# Designing a minibinder against a bacterial abasic site processing protein

An arginine on a loop of the target, a bacterial abasic site processing protein, stands out at this site: three strands of the 75-residue starting binder meet it. Nothing here is measured, and all structures and effects on binding are computed predictions.

Target sequence: MCCSFNFQGRNVRPSDETLVIAAGRQGVQMRFGFRLADGRLVINARSETALEKTLFRESLLCRRIAIPADCFHDWDRDKVKYTFTRPDGRQMYLAGICGKSCFVILTTAANRSMAPVHDRMPLILEDINAWMEEGDGFIPMLNMRPVELARMAGIRQGSLL

Starting binder: NPNVEVKLDPYNRFYVQYKGRTFLFNLVFMEDGLYRLIAWLKRDDGDYSEIAFEDFDPDELSDETIKRIAEKLLQ

Structure prediction before any mutation:
Amino acid sequence: MCCSFNFQGRNVRPSDETLVIAAGRQGVQMRFGFRLADGRLVINARSETALEKTLFRESLLCRRIAIPADCFHDWDRDKVKYTFTRPDGRQMYLAGICGKSCFVILTTAANRSMAPVHDRMPLILEDINAWMEEGDGFIPMLNMRPVELARMAGIRQGSLL
Amino acid sequence: NPNVEVKLDPYNRFYVQYKGRTFLFNLVFMEDGLYRLIAWLKRDDGDYSEIAFEDFDPDELSDETIKRIAEKLLQ
């Protein structure tokens, strides 16, 4: 699952604010996570089922966003940190959906580049205009396999860093 | 636990002092019905860059969970 990413040298964690690209290519500051009425914080929505979930359906139909990220991190079962970037070094755009001032990241099944580390990955957009365009053009994109990522192994987290 | 200080944050985020170190915790709810408690260790340069986490059923969160995760980062 995607619980953090880097944008312009900053680590964006749950409840942090970051720039997102909303309808009309508008850059807007939004907070990472939907806070539910009972106090739970949700940060991801599975692209495979988001249209079926009351929590996500309206946002997915009406309020799709693109989330710029330079990289993201994930940890395998042995707590080895991996950094994921586009192979060409360009900025990634994560697929998201928003409420008034908050967002969640859409996730999908890990592709070959991610699978050794985790079974889920962010849904990464190749065409943010098509994603945010009105109508049903976004629906096939929910099933799209993301681009294969460059994976960079870090050192195991521990006292010897 | 007398060695753990918790400051509430309205965004499901709290800070913990443990064994002289500062940790940021995020509590998130996942679609599989589990909670994930994520800890970030504050480095000497002020950045919260190291992470450990545990997943648990909603009724299993305790001070021992917080301590266990913090200990993972201190190893």

That arginine is target Arg13; the binder has an Arg13 of its own. Each candidate adds mutations to the parent sequence, the best binder so far.

## The strand pairing and its flanking loops

Our calculations indicate that valine 28 to isoleucine with glutamate 50 to lysine disfavors complex formation. Ile28 keeps valine's contacts with target Pro14 and Ile43, and Lys50 settles against target Gln157. However, binder Tyr11 loses its packing against target Ser15, and binder Glu31 its hydrogen bond to the target Arg46 backbone.

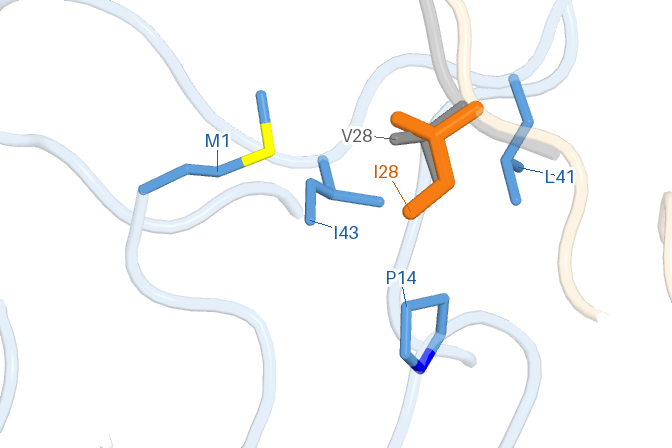
Valine 28 to isoleucine, old side chain gray and new orange, with target Met1, Pro14, Leu41 and Ile43 in blue. Only one of the repeated predictions is pictured each time, with dashes for its possible hydrogen bonds; the discussion ignores those that don't recur across predictions.

The model says arginine 13 to leucine with phenylalanine 29 to tyrosine greatly weakens the interface, leaving no reliable pose. Leucine cannot keep the salt bridge to target Asp16, while tyrosine adds a hydroxyl where Phe29 lies against target Arg40 and Val42. Either could be responsible.

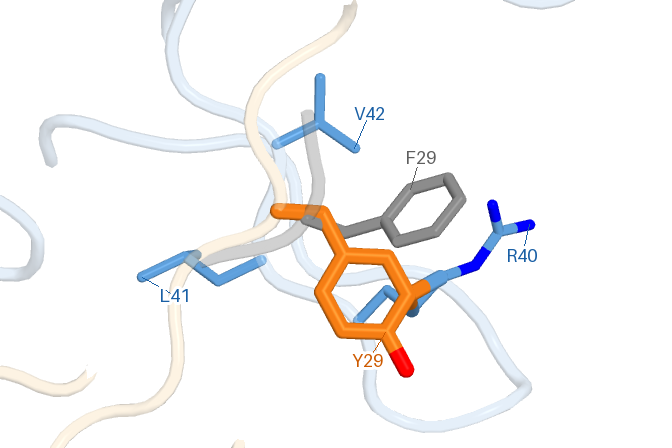
Phenylalanine 29 to tyrosine, with target Arg40, Leu41 and Val42.

Tyrosine 11 to phenylalanine, arginine 36 to valine: predicted binding deteriorates. Val36 gains contact with target Met1, but the binder shifts. Phe11 loses tyrosine's hold on target Ser15 and Arg31, and binder Asn12 loses its hydrogen bond to target Arg35.

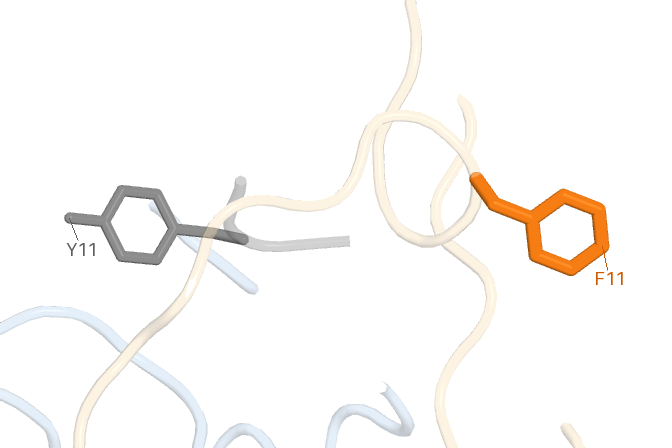
Tyrosine 11 to phenylalanine, the old binder overlaid on the new pose, with no target residue near enough to draw.

Think of glutamate 31 to asparagine with isoleucine 38 to tryptophan as a large downgrade to predicted binding. No dependable complex emerges. The shorter asparagine may miss target Ala45 and Arg46, or tryptophan may be too bulky where Ile38 meets target Cys3.

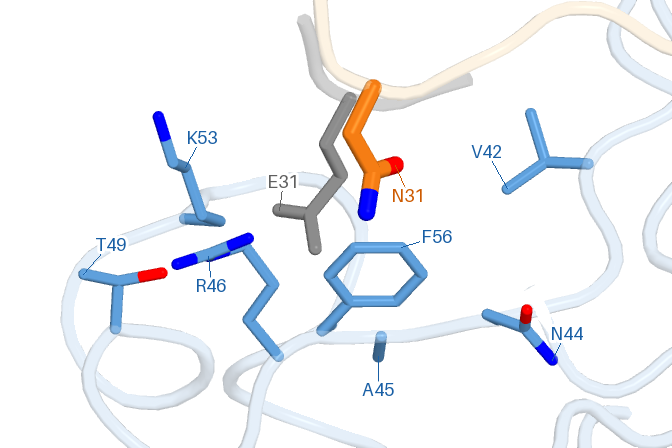
Glutamate 31 to asparagine, with target residues including Asn44, Ala45 and Arg46.

I'd call asparagine 26 to proline with arginine 36 to threonine a heavy loss for modelled binding. The pose becomes uncertain. Arg36 only grazes target Met1, so I suspect proline, which cannot donate Asn26's hydrogen bond to the target Pro14 backbone and tends to disrupt strands.

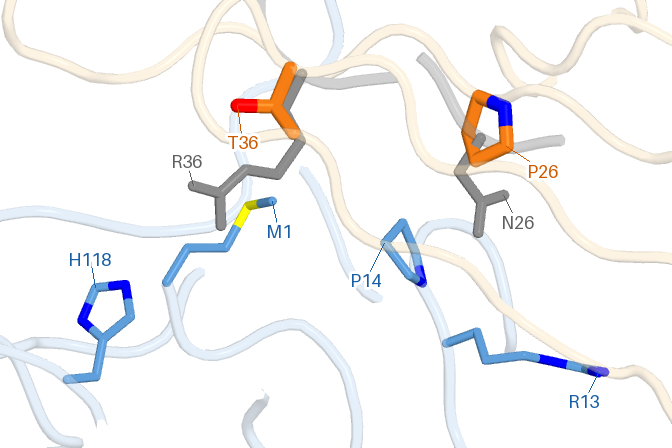
Asparagine 26 to proline and arginine 36 to threonine, with target Met1, Arg13, Pro14 and His118.

## Around target Arg13 and Pro14

Our calculations indicate that arginine 13 to tyrosine with tryptophan 40 to asparagine strongly disfavors the complex, which has no clear geometry. The binder gives up both the charge that pairs with target Asp16 and the ring that covers target Ser4 and Arg13.

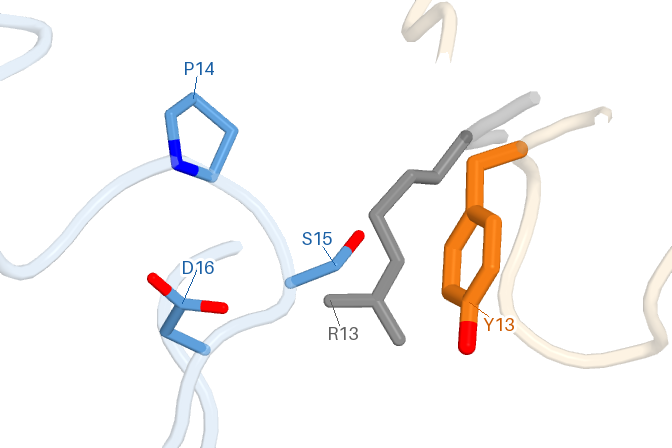
Binder arginine 13 to tyrosine, with target Pro14, Ser15 and Asp16.

The model says leucine 27 to valine with tryptophan 40 to asparagine weakens the interface. Position 27 only brushes target Leu41 either way, while Asn40 scarcely reaches target Arg13. The binder shifts, bonding its own Arg13 to the target Pro14 backbone and resting Phe53 on target Trp75, apparently without making up for the lost ring.

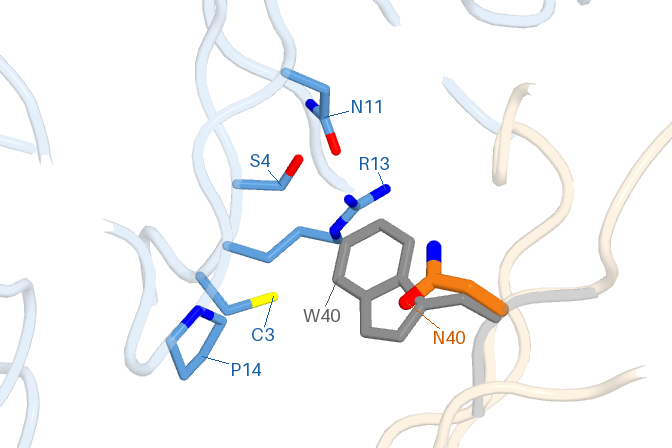
Tryptophan 40 to asparagine, with target Cys3, Ser4, Asn11, Arg13 and Pro14.

Tryptophan 40 to glutamine, serine 49 to aspartate: predicted binding falls sharply, with no trustworthy pose. Ser49 hardly meets target Lys81, so the likelier cost is glutamine, which offers target Arg13 neither an aromatic face nor an opposite charge.

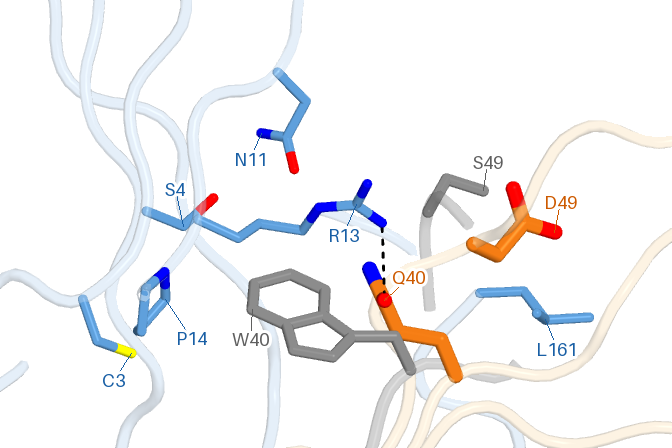
Tryptophan 40 to glutamine and serine 49 to aspartate, with target residues including Ser4, Arg13 and Leu161.

Think of asparagine 12 to tyrosine with valine 28 to isoleucine as a major predicted downgrade, leaving the binder's placement unresolved. Asn12 hydrogen-bonds to target Arg35 and the target Gly39 backbone, an arrangement that bulky tyrosine probably cannot copy. Ile28, also in the first candidate, may share the blame.

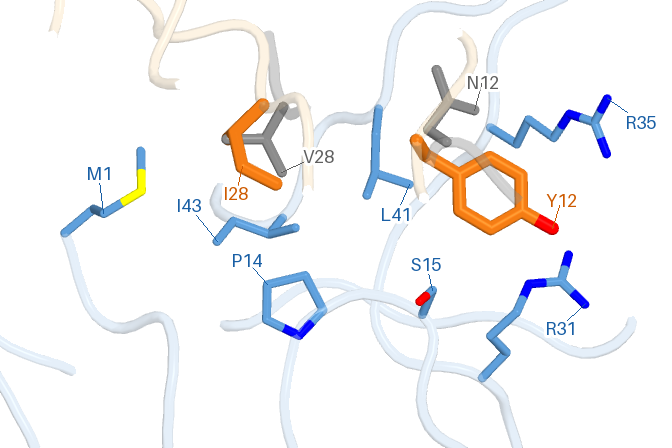
Asparagine 12 to tyrosine and valine 28 to isoleucine, with target residues including Pro14, Arg35, Leu41 and Ile43.

I'd call leucine 24 to tyrosine with valine 28 to glutamate a severe setback for computed binding. No convincing pose forms. Glutamate would press a charge against nonpolar target Pro14 and Ile43, while tyrosine needs more room than leucine beside target Arg13.

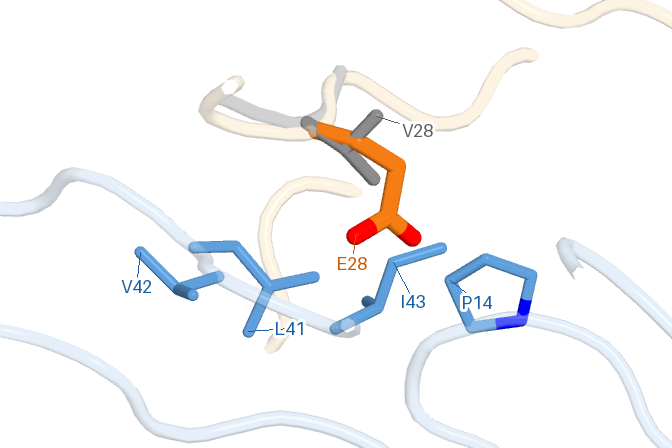
Valine 28 to glutamate, overlaid on the parent's pose, with target Pro14, Leu41, Val42 and Ile43.

Our calculations indicate that leucine 24 to glutamate with tryptophan 40 to phenylalanine strongly favors complex formation. Glu24 keeps leucine's packing against target Arg13 and adds a salt bridge, despite the nearby negative charge of target Asp16. Phe40 retains contact with target Ser4 and Arg13 and also reaches Pro14. Binder Arg13 and Asp47 gain hydrogen bonds to the target backbone at Pro14 and Asn11, respectively. Charge pairing plausibly helps, though neither mutation is tested alone. This candidate becomes the parent sequence.

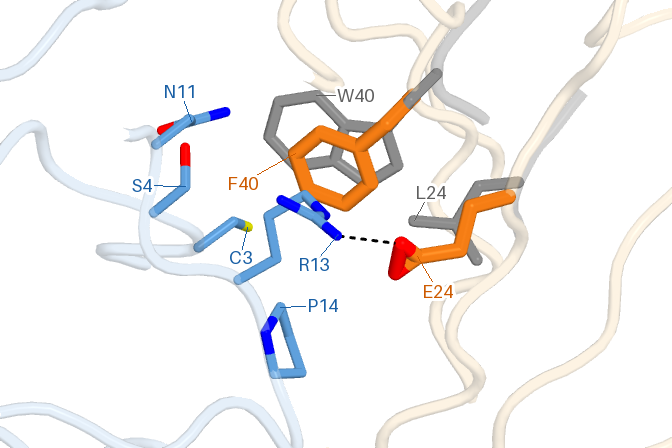
Tryptophan 40 to phenylalanine and leucine 24 to glutamate, with target residues including Ser4, Arg13 and Pro14.

The model says phenylalanine 40 to isoleucine with leucine 74 to tyrosine greatly weakens the interface, and it cannot place the binder reliably. Isoleucine removes the aromatic face beside target Arg13. Leu74, on the binder's helix, has no stable target contact, so any effect there may be indirect.

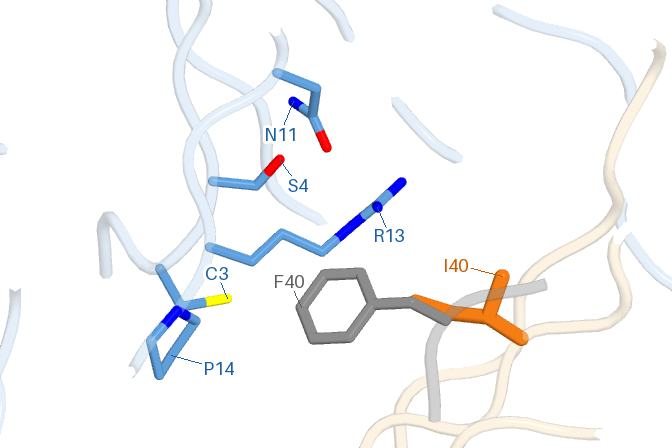
Phenylalanine 40 to isoleucine, with target residues including Ser4, Arg13 and Pro14.

## Along the target strand at Arg40 to Val42

Phenylalanine 29 to arginine, phenylalanine 40 to leucine: expected binding drops steeply, and the pose is undefined. Two interface rings disappear at once, and Arg29 would bring a positive charge next to target Arg40.

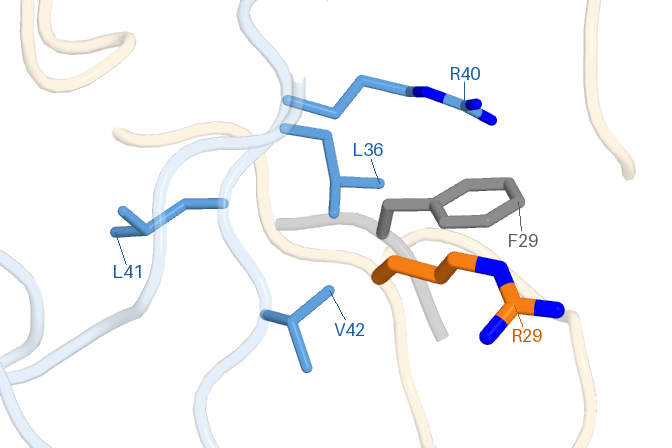
Phenylalanine 29 to arginine, with target Leu36, Arg40, Leu41 and Val42.

Think of valine 28 to leucine with tyrosine 35 to valine as a large step down in predicted binding. Without a settled pose, I can only infer that leucine crowds target Pro14 and Ile43, or that valine is too short to replace Tyr35 against target Arg40.

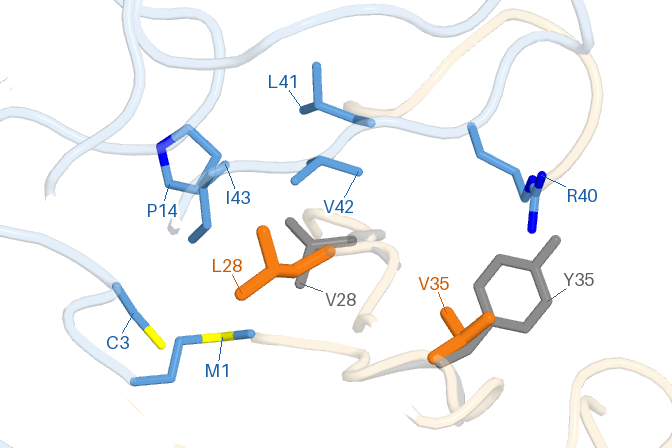
Valine 28 to leucine and tyrosine 35 to valine, overlaid on the parent's pose, with target residues including Pro14, Arg40 and Ile43.

I'd call asparagine 26 to methionine with phenylalanine 29 to methionine a big loss for modelled binding. No credible complex results. Met26 may be too long beside target Pro14, and flexible Met29 may fit target Arg40 and Val42 less well than a flat ring.

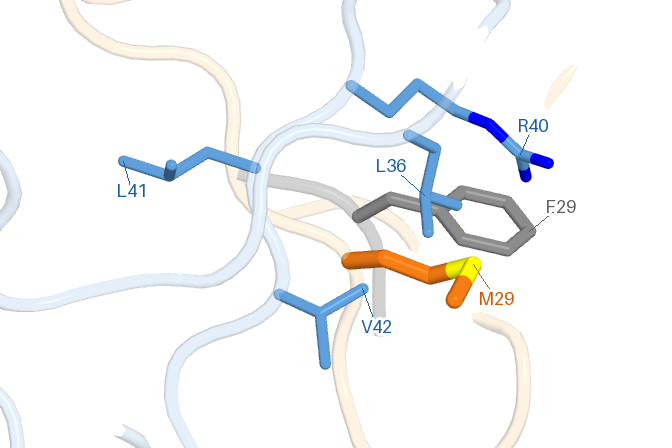
Phenylalanine 29 to methionine, with target Leu36, Arg40, Leu41 and Val42.

## Between the target's tail and its Arg13 loop

Our calculations indicate that glutamate 50 to glycine with glutamine 75 to glutamate is roughly neutral toward complex formation. Position 50 makes only glancing contacts before and after. Gln75 skims the target's tail, whereas Glu75 forms a salt bridge with target Lys79, yet the pair brings no clear gain. The parent sequence stays.

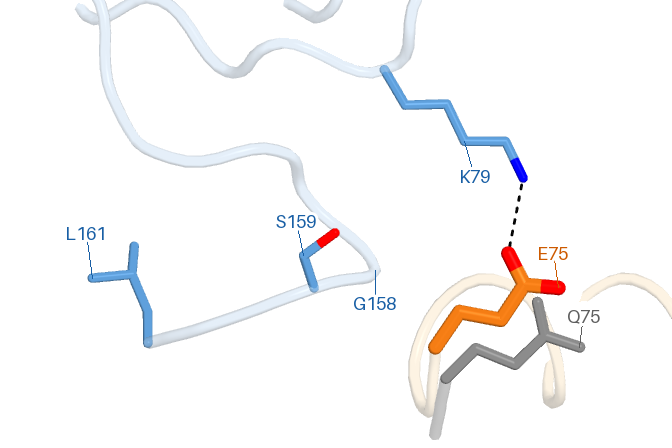
Glutamine 75 to glutamate, with target Lys79, Gly158, Ser159 and Leu161.

The model says asparagine 26 to serine with phenylalanine 40 to aspartate greatly strengthens the interface. Ser26 lets go of target Pro14, and Asp40 trades ring packing for a salt bridge with target Arg13, which loses its bridge to binder Asp47. Binder Arg21 gains a hydrogen bond to the target Leu160 backbone, and binder Phe23 and Met30 now rest on target Leu161 and Cys3, although a contact with target Met1 and a hydrogen bond to target Arg46 are lost.

Target Arg13 seems to accept either a ring or a carboxylate at binder position 40, which would explain the poor showing of amides and aliphatic residues there. Serine's share of the gain is unknown. Both mutations enter the parent sequence.

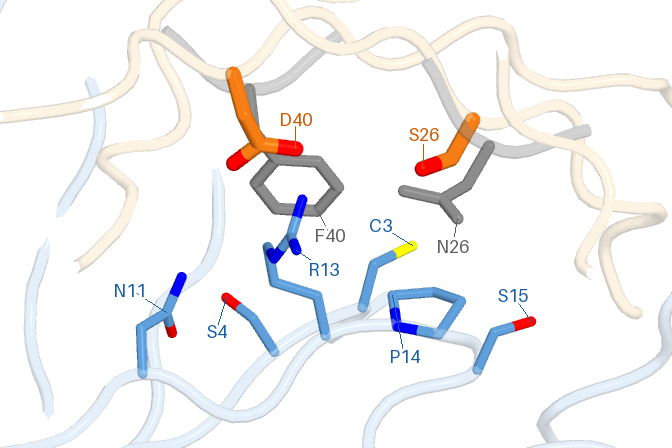
Phenylalanine 40 to aspartate and asparagine 26 to serine, with target residues including Arg13, Pro14 and Ser15.

Tyrosine 48 to tryptophan, serine 49 to aspartate: predicted binding holds about steady. Trp48 preserves both the backbone hydrogen bond to target Asn11 and the packing against target Arg13, while position 49 remains peripheral. Neither mutation is kept.

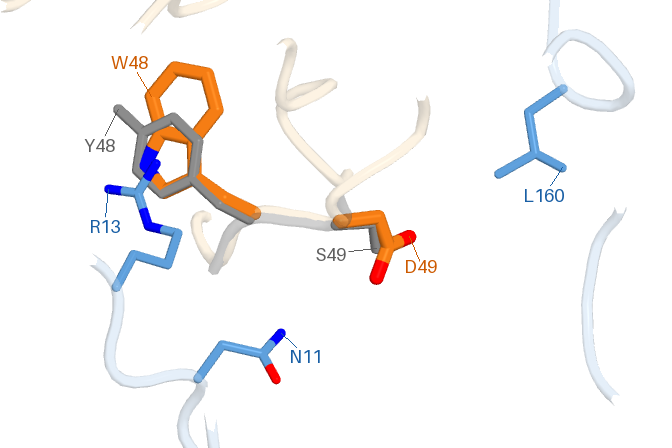
Tyrosine 48 to tryptophan and serine 49 to aspartate, with target Asn11, Arg13 and Leu160.

Think of tyrosine 11 to glutamate with phenylalanine 29 to asparagine as a steep downgrade to computed binding. The binder shifts, with position 11 leaving target Ser15 and Arg31 and position 29 losing its packing and its backbone pairing with target Leu41. Binder Arg21 and Phe23 also release the target's tail, suggesting that one or both rings help set the whole pose.

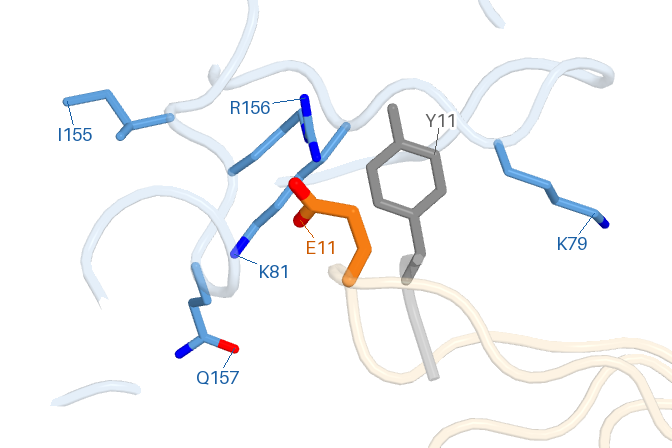
Tyrosine 11 to glutamate, the old binder overlaid on the new pose, with target residues including Lys79, Lys81 and Gln157.

## The interface as a whole

The best design carries leucine 24 to glutamate, asparagine 26 to serine and tryptophan 40 to aspartate, and its predicted binding is far better than that of the starting binder.

Final binder: NPNVEVKLDPYNRFYVQYKGRTFEFSLVFMEDGLYRLIADLKRDDGDYSEIAFEDFDPDELSDETIKRIAEKLLQ

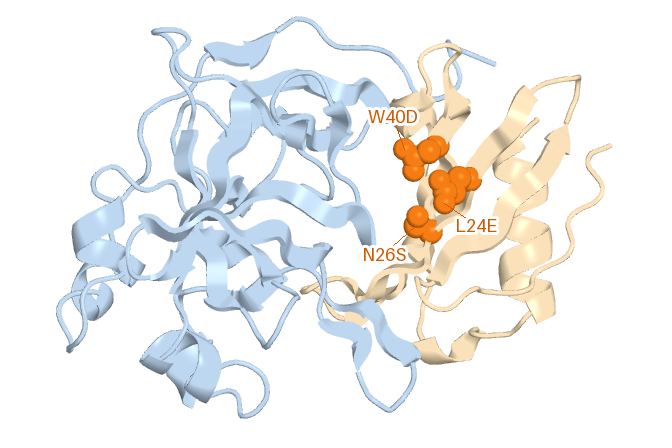
The final complex, target pale blue and binder pale orange, with side chains that differ from the start as orange spheres.

The predictions favor surrounding target Arg13 with carboxylates at binder positions 24 and 40 and an aromatic ring at 48. They favor keeping compact Val28 against target Pro14 and Ile43, with aromatic Phe29 and Tyr35 along the target Arg40 strand. Binder Tyr11, Asn12 and Arg13 supply a ring, hydrogen bonds and a positive charge for target Arg31, Arg35 and Asp16, respectively. In the final model, binder Glu31 also pairs with target Arg120, while the binder's hydrophobic Phe23, Ile51 and Phe53 engage the target's tail and Trp75.

The predictions argue against amide or aliphatic side chains at binder position 40, larger or charged ones at 28, proline or methionine at 26, and replacing Phe29 or residues 11 to 13. Because every candidate carries a pair of mutations, these preferences at single positions remain inferences.